# Minibinder variants against an MmcQ/YjbR family DNA-binding protein

The target is a DNA-binding protein of the MmcQ/YjbR family from the Terrabacteria group.

Target sequence: MAHPRMYDEDDPLLARVREVCLALPESAEVESWGRPTFRAGKKIFAVYGASGEDSHALIVKPDPAERDALVDDPRFFSPPYFGPSGWLALDLDAAAPDWDEVTELATDSYRQVALVRMLKALDA

Starting binder sequence: SEKRRREIEDMASNLAQLTLAVGMAISSTVKLLAQGVGLIEAGEIFKDYLEEALKDFVDIVEELAEQ

Predicted complex (target, then binder):
Amino acid sequence: MAHPRMYDEDDPLLARVREVCLALPESAEVESWGRPTFRAGKKIFAVYGASGEDSHALIVKPDPAERDALVDDPRFFSPPYFGPSGWLALDLDAAAPDWDEVTELATDSYRQVALVRMLKALDA
Amino acid sequence: SEKRRREIEDMASNLAQLTLAVGMAISSTVKLLAQGVGLIEAGEIFKDYLEEALKDFVDIVEELAEQ
Repeated sequence: MAHPRMYDEDDPLLARVREVCLALPESAEVESWGRPTFRAGKKIFAVYGASGEDSHALIVKPDPAERDALVDDPRFFSPPYFGPSGWLALDLDAAAPDWDEVTELATDSYRQVALVRMLKALDA
Repeated sequence: SEKRRREIEDMASNLAQLTLAVGMAISSTVKLLAQGVGLIEAGEIFKDYLEEALKDFVDIVEELAEQ
């Protein structure tokens, strides 16, 4: 059964998210649940698209040391079901994105799931 | 033992990826229902999402074993 796509292929925010996420070593985009997912090998480090409302969001797992500060930031919200596992969604519509910040968030998330080989490539 | 502790930590990390996948499957199915997809069709899509989540989990476990 073909699954409904929950994003627009021509979305300019998605284009920028792809540039950020696919620059990381051995990263790949895999569509799952009608959404772009970005993986370090087999593990997901980012998902494009929020659950619920029609918003443009990037779901990442932030550095645990910074999570408490980000939870207080109104641009972030806790995704249903898996937010308690440490994932946060950045609302890309709330304000013009700071793409250096997005790169840092994506990279921090990548570090939490990447294999040692991938981390060595990143830090090379 | 140290070996047992590491095995538990590896499995917990892998299960956290499964938690993400199942949560995304649920959230995506709810969105489809809110958009007017019929209950039977949404159920079949949800089943497919869960099968993807389980396949992803198996792939993660296999990737770690090949390390």

Every structure here, and every verdict on whether a mutation helps, harms or preserves binding, is computed rather than measured.

## Candidate 1

Q: What do p.Ala25Ile, in the binder's first helix, and p.Gln67Ile, at its tail, do together?

A: The pair ranks worse than the starting design, which remains the baseline. Ala25 only grazes target Trp33, whereas isoleucine presses against it. At the tail, Ile67 settles against target Leu115. The added hydrophobic contact brings no net benefit, perhaps because space beside Trp33 is limited, though either mutation could be responsible.

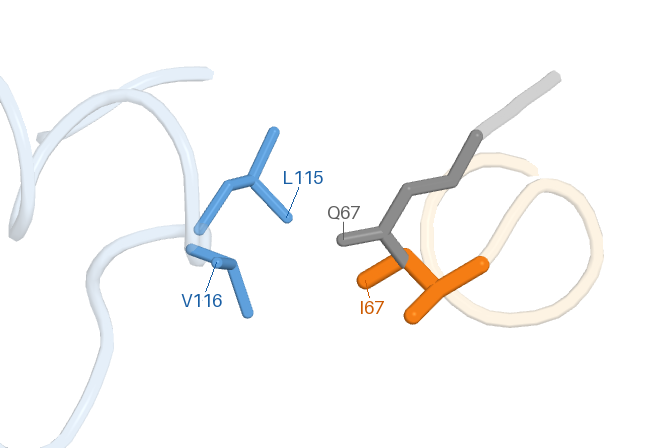
Binder mutation p.Gln67Ile, with the old side chain in gray, the new one in orange, and target Leu115 and Val116 in blue. Only one of the repeated predictions is pictured each time, with dashes for its possible hydrogen bonds; only those that persist from model to model count as bonds in the text.

## Candidate 2

Q: How does p.Met24Leu, in the first helix, fare?

A: Predicted affinity increases, and Leu24 joins the baseline. Methionine lies against target Trp33, Arg35 and Phe82. Leucine keeps both aromatic partners and exchanges Arg35 for target Val47. Nearby, binder Ser27 gains a hydrogen bond to Arg35 and contact with target Tyr81. The shorter, branched side chain probably fits this hydrophobic patch better and leaves the arginine free for a polar partner.

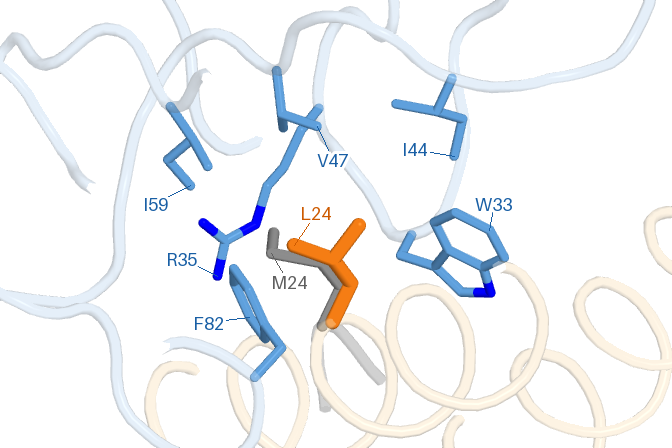
Mutation p.Met24Leu among target Trp33, Arg35, Ile44, Val47, Ile59 and Phe82.

## Candidate 3

Q: What follows from p.Glu44Lys and p.Asp48Glu in the second helix?

A: Computed binding holds steady, and neither is kept. Binder Glu44 merely brushes target Met1, and lysine finds no lasting partner, so the charge reversal probably lies too far out to matter. At binder position 48, the longer glutamate turns a contact with target His3 into a hydrogen bond, without evident benefit.

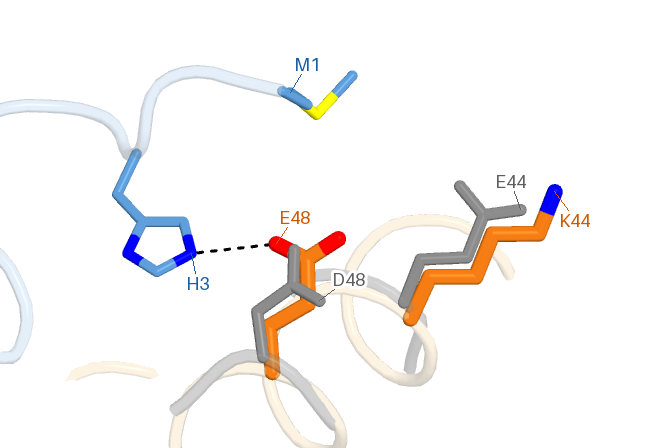
Mutations p.Asp48Glu and p.Glu44Lys beside target Met1 and His3.

## Candidate 4

Q: How does p.Ala25Leu in the first helix combine with p.Glu52Arg in the second?

A: This candidate comes out far behind in the prediction and is dropped. Binder Glu52 hydrogen-bonds to target His3 and the backbone of target Trp33. Arginine bonds to target Ser32 instead and brings its positive charge close to target Arg39. Meanwhile, binder Leu25 adds bulk against Trp33. Repulsion and crowding are both plausible causes, and this pairing cannot separate them.

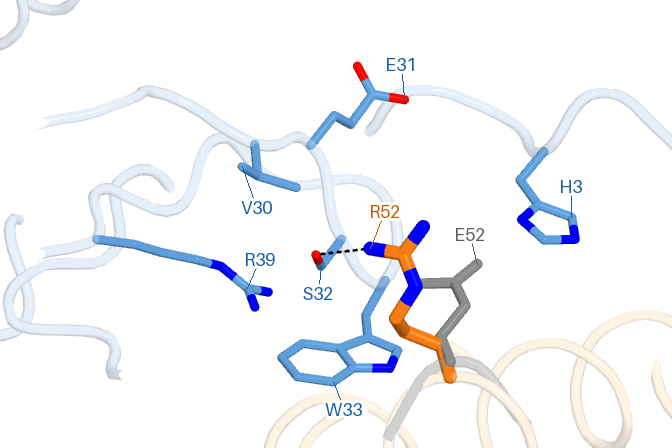
Mutation p.Glu52Arg with target His3, Val30, Glu31, Ser32, Trp33 and Arg39.

## Candidate 5

Q: What happens when p.Lys31Gln and p.Asp56Leu remove a charge from each helix?

A: Computed binding goes up, and both mutations enter the baseline. Binder Lys31 has only glancing contacts, while glutamine rests against target Ser51. Binder position 56 gives up a salt bridge with target Arg39 and contact with target Trp33, and its leucine meets target Ile44. The gain may come from that hydrophobic contact, from removing a positive charge near target Arg35, or from both.

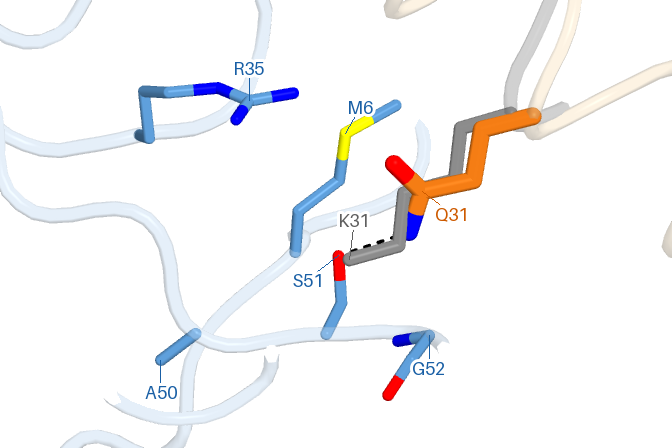
Mutation p.Lys31Gln near target Met6, Arg35, Ala50, Ser51 and Gly52.

## Candidate 6

Q: What is the effect of p.Gln17Thr in the first helix?

A: Predicted affinity decreases sharply, so Gln17 stays. Glutamine lies along target Lys43 and Ile44 and hydrogen-bonds to the Ile44 backbone. Threonine appears too short to make that bond and only skims the surface. Binder Ile60 and Glu63 also lose interactions with target Lys42, suggesting that glutamine anchors this whole end of the interface.

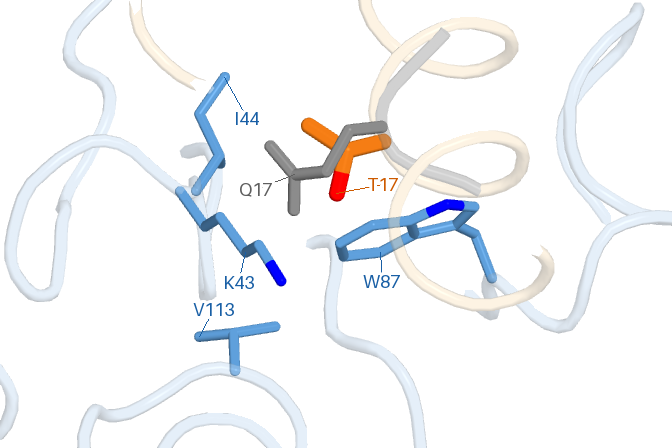
Mutation p.Gln17Thr with target Lys43, Ile44, Trp87 and Val113.

## Candidate 7

Q: Where do p.Ala25Val and p.Leu56Phe, one on each helix, leave the design?

A: It ranks about level with the baseline, which is retained. Binder Val25 touches target Trp33 more fully than alanine does. Binder Phe56 keeps the contact with target Ile44 and also reaches target Trp33 and Arg39. There seems to be room for this pair of larger side chains, but no net reward.

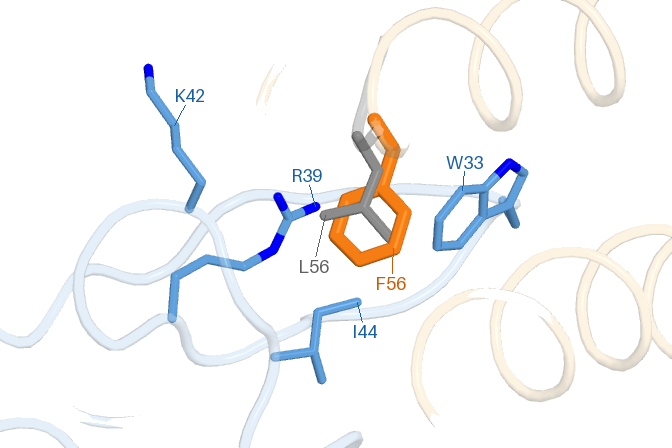
Mutation p.Leu56Phe beside target Trp33, Arg39, Lys42 and Ile44.

## Candidate 8

Q: What about p.Gln17Leu in the first helix with p.Asp59Ala in the second?

A: Together they are expected to reduce affinity, and neither is carried forward. Binder Leu17 contacts target Lys43, Ile44 and Trp87, but its side chain cannot hydrogen-bond to the Ile44 backbone. Binder Ala59 still touches target Lys42, as aspartate does. Given the threonine result, the missing bond at position 17 is the likelier cause, although the second mutation may contribute.

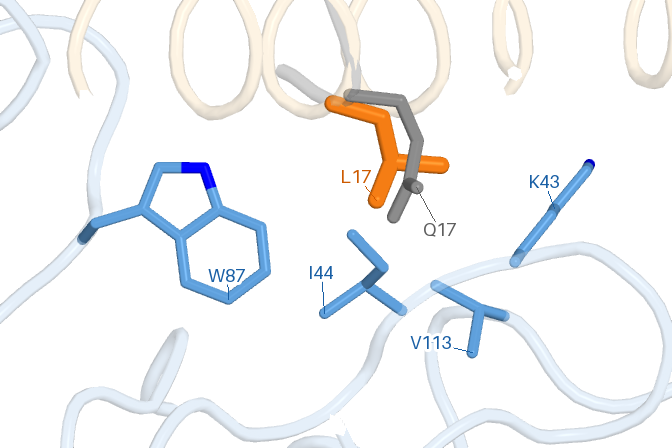
Mutation p.Gln17Leu among target Lys43, Ile44, Trp87 and Val113.

## Candidate 9

Q: How does the prediction respond to p.Ala21Arg in the first helix?

A: Computed binding goes down, and the baseline keeps Ala21, which sits against target Trp33. Arginine reaches further, touching target Ile44 and bonding to the backbone of target Lys42, but it approaches the like charge of target Arg39. Binder Leu56 also loses its contact with that isoleucine. Repulsion and displacement probably outweigh the new bond.

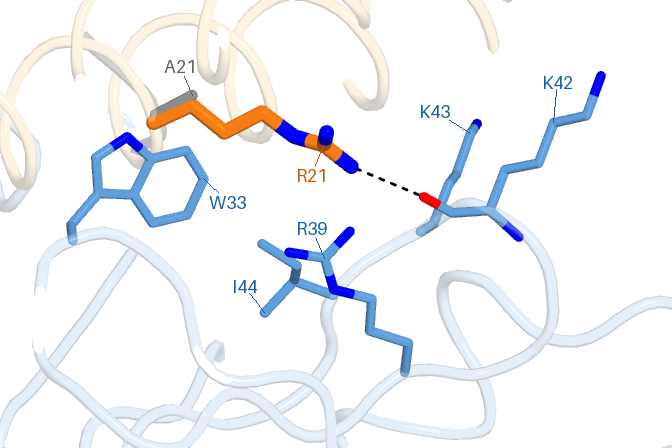
Mutation p.Ala21Arg with target Trp33, Arg39, Lys42, Lys43 and Ile44.

## Candidate 10

Q: What comes of p.Gly23His and p.Ser27Ala, a turn apart in the first helix?

A: Predicted affinity is essentially unchanged, and the baseline stands. Histidine meets target Tyr81, Phe82 and Pro84, a surface that glycine hardly reaches. Alanine at binder position 27 loosens serine's contact with Tyr81. The effects may cancel, or both may simply be small.

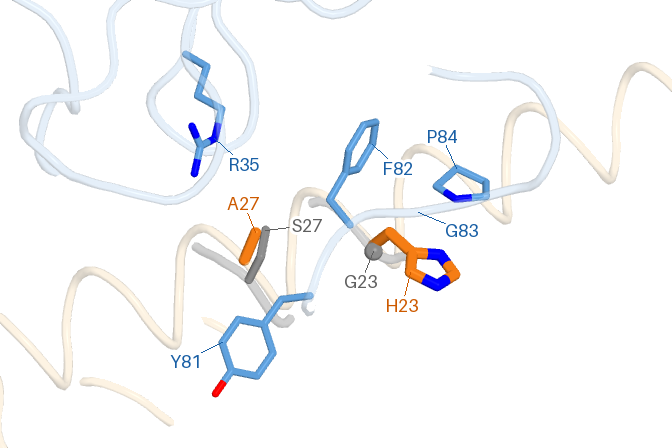
Mutations p.Gly23His and p.Ser27Ala near target Arg35, Tyr81, Phe82, Gly83 and Pro84.

## Candidate 11

Q: How does p.Asn14Tyr, in the first helix, compare with the baseline?

A: It ranks about the same and is not adopted. Asparagine hydrogen-bonds to target Lys43, whereas tyrosine leans against that residue. Aromatic rings can lie favorably along lysine's long side chain, so this may be an even trade, or the original bond may be worth little.

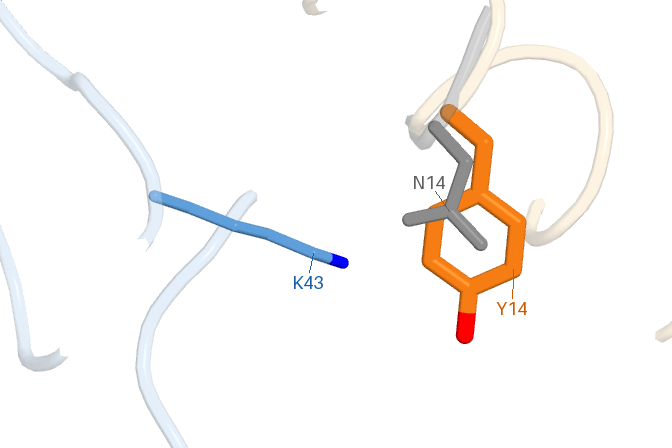
Mutation p.Asn14Tyr beside target Lys43.

## Candidate 12

Q: What do p.Gly23Ala and p.Ser27Asp do in the first helix?

A: The pair comes out even in the prediction and is set aside. Binder Ala23 makes fuller contact than glycine with target Tyr81 and Phe82. Binder Asp27 keeps serine's contact with Tyr81 and adds a salt bridge to target Arg35 and hydrogen bonding to target Ser51. The cost of stripping water from a carboxylate may offset these attractive interactions.

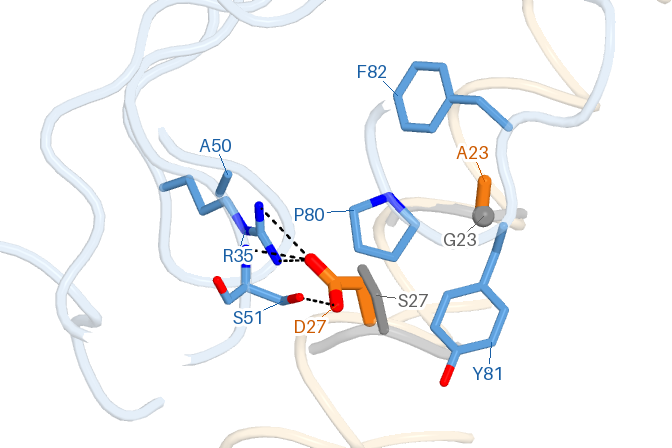
Mutations p.Ser27Asp and p.Gly23Ala with target Arg35, Ala50, Ser51, Pro80, Tyr81 and Phe82.

## Candidate 13

Q: What is the result of p.Ile26Ser in the first helix?

A: Computed binding stays about where it is, and Ile26 remains. The small, polar serine still touches target Tyr81, and binder Val30 now meets that ring too. A large hydrophobic side chain appears unnecessary for this contact.

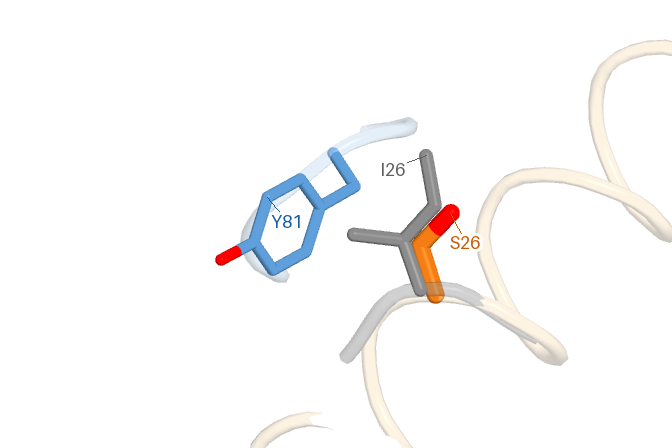
Mutation p.Ile26Ser next to target Tyr81.

## Candidate 14

Q: Where does p.Thr19Phe, in the first helix, rank?

A: It ranks alongside the baseline and does not replace it. Threonine touches target Phe82 and hydrogen-bonds to target Ser85. Phenylalanine contacts both without the bond, which suggests that the bond is dispensable or that the ring makes up for it.

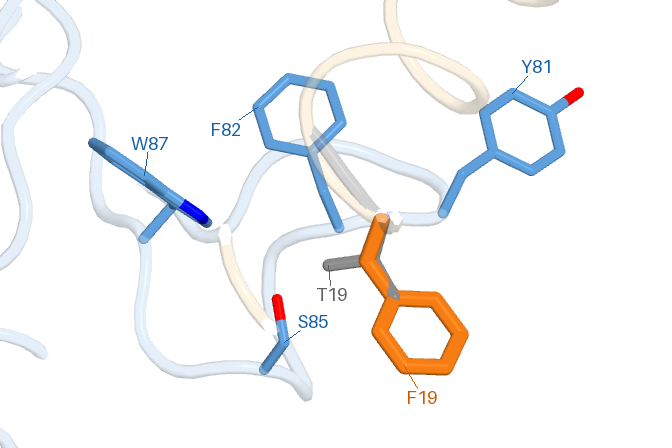
Mutation p.Thr19Phe among target Tyr81, Phe82, Ser85 and Trp87.

## Candidate 15

Q: What happens when p.Gly23Gln and p.Leu56Asn add an amide to each helix?

A: Affinity is expected to stay much the same, and neither is kept. Binder Gln23 reaches the backbone of target Phe82 with a hydrogen bond. Binder Asn56 gives up leucine's contact with target Ile44, instead touching target Trp33 and bonding to target Arg39. In this pairing, at least, position 56 does not have to be hydrophobic.

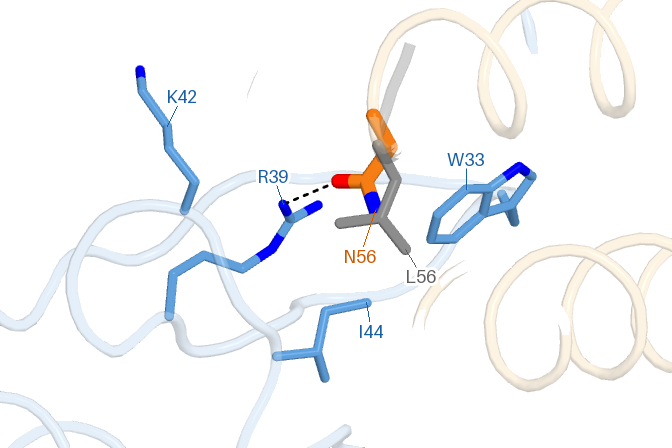
Mutation p.Leu56Asn near target Trp33, Arg39, Lys42 and Ile44.

## Candidate 16

Q: How do p.Leu20Ile and p.Leu32Pro, both in the first helix, fare?

A: They come out behind in the prediction, so both leucines stay. Binder Leu20 spans target Ile44, Phe82 and Trp87, while isoleucine retains only the aromatic pair. Binder Leu32 touches target Pro4 and Met6, and proline loses Met6. Proline also lacks the backbone hydrogen that helps hold a helix together. Either mutation could account for the decline.

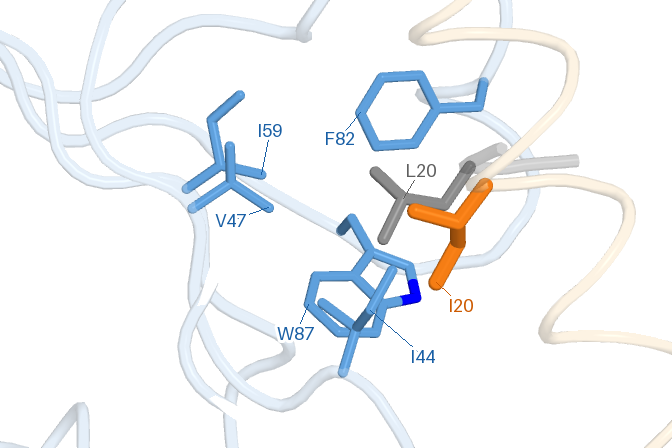
Mutation p.Leu20Ile with target Ile44, Val47, Ile59, Phe82 and Trp87.

## Candidate 17

Q: What does p.Asn14Ala do in the first helix?

A: It is expected to enhance affinity and becomes part of the baseline. Alanine gives up the hydrogen bond to target Lys43 and has no stable target contact of its own. Elsewhere, binder Ser27, Ser28 and Gln31 gain interactions while binder Ala16 and Thr19 lose them. The same shifts appear in candidate 16, so the contacts do not explain the gain. Alanine's greater tendency to form a helix is one possible reason.

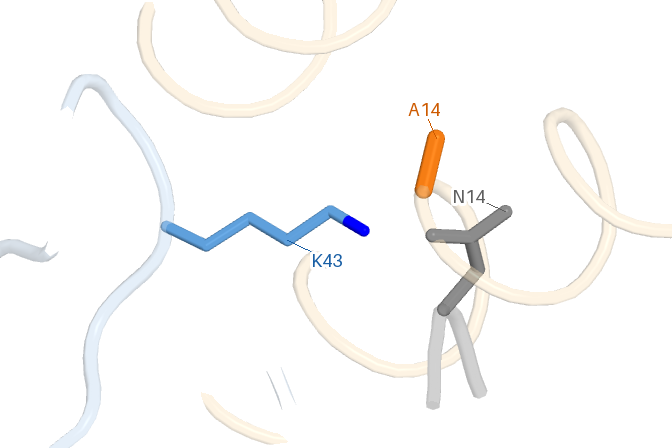
Mutation p.Asn14Ala beside target Lys43.

## Candidate 18

Q: What follows from the charge reversal p.Glu52Lys in the second helix?

A: Predicted affinity hardly moves, and binder Glu52 is retained. Lysine loses glutamate's hydrogen bond to the backbone of target Trp33 but lies against that residue and target Ser32. Positive charge is thus tolerated here. The large drop in candidate 4 more likely reflects binder Leu25, arginine's particular shape and reach, or their combination.

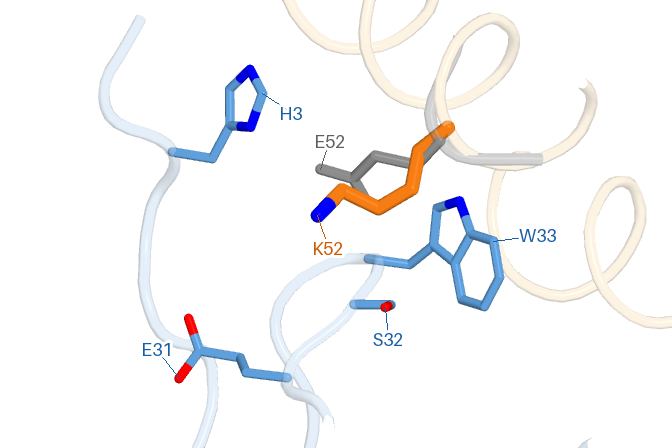
Mutation p.Glu52Lys with target His3, Glu31, Ser32 and Trp33.

## Candidate 19

Q: How does p.Ile26Ala, in the first helix, affect the design?

A: The candidate ranks about equal to the baseline, which keeps Ile26. Alanine touches target Tyr81, as isoleucine does. Together with the serine result, this suggests that side-chain size matters little at this position.

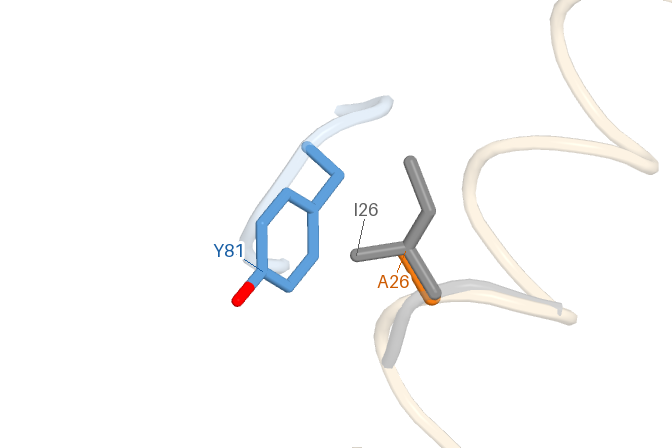
Mutation p.Ile26Ala next to target Tyr81.

## The best design and what the target favors

Candidate 17 is the best overall. It carries p.Asn14Ala, p.Met24Leu, p.Lys31Gln and p.Asp56Leu, ranks far better than the start, and has a confidently predicted interface.

Final binder sequence: SEKRRREIEDMASALAQLTLAVGLAISSTVQLLAQGVGLIEAGEIFKDYLEEALKLFVDIVEELAEQ

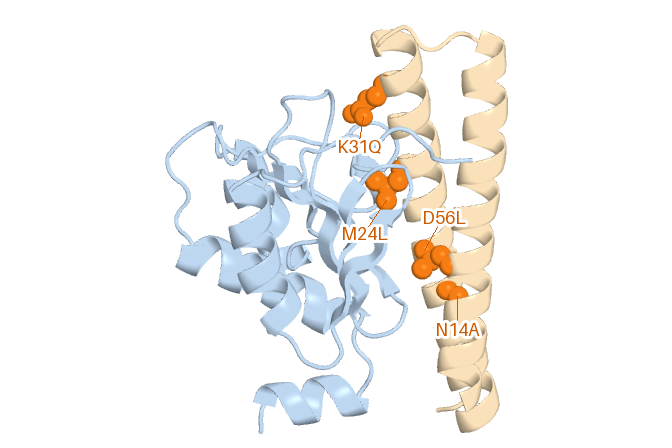
The final complex, with the target in pale blue, the binder in pale orange, and side chains that differ from the start as orange spheres.

The predictions favor a first helix with a closely fitted hydrophobic face. Binder Leu20, Ala21 and Leu24 together cover target Trp33, Ile44, Val47, Phe82 and Trp87, with leucine preferred to methionine at position 24. Binder Leu32 extends this face to target Pro4 and Met6. The clearest polar requirement is binder Gln17, which has both the length and the amide to bond to the backbone of target Ile44. At binder position 14, alanine is favored over asparagine despite making no steady contact.

Around this core, binder Ser27 and Ser28 hydrogen-bond to target Arg35. Uncharged residues at binder positions 31 and 56 are favored as a pair, with leucine, phenylalanine and asparagine all accommodated at 56 in the combinations tried. The second helix also places binder Tyr49 against target Trp33, and binder Ile60 and Glu63 against target Lys42, though no mutation tests those positions.

The predictions argue against replacing binder Gln17 or putting arginine at binder position 21, near target Arg39. Evidence from paired mutations also counsels caution with isoleucine or leucine at binder position 25, arginine at 52, isoleucine at 20 and proline at 32. Binder positions 19, 23, 26, 27, 44 and 48 tolerate the substitutions tried, but extra contacts there bring no clear gain in predicted affinity.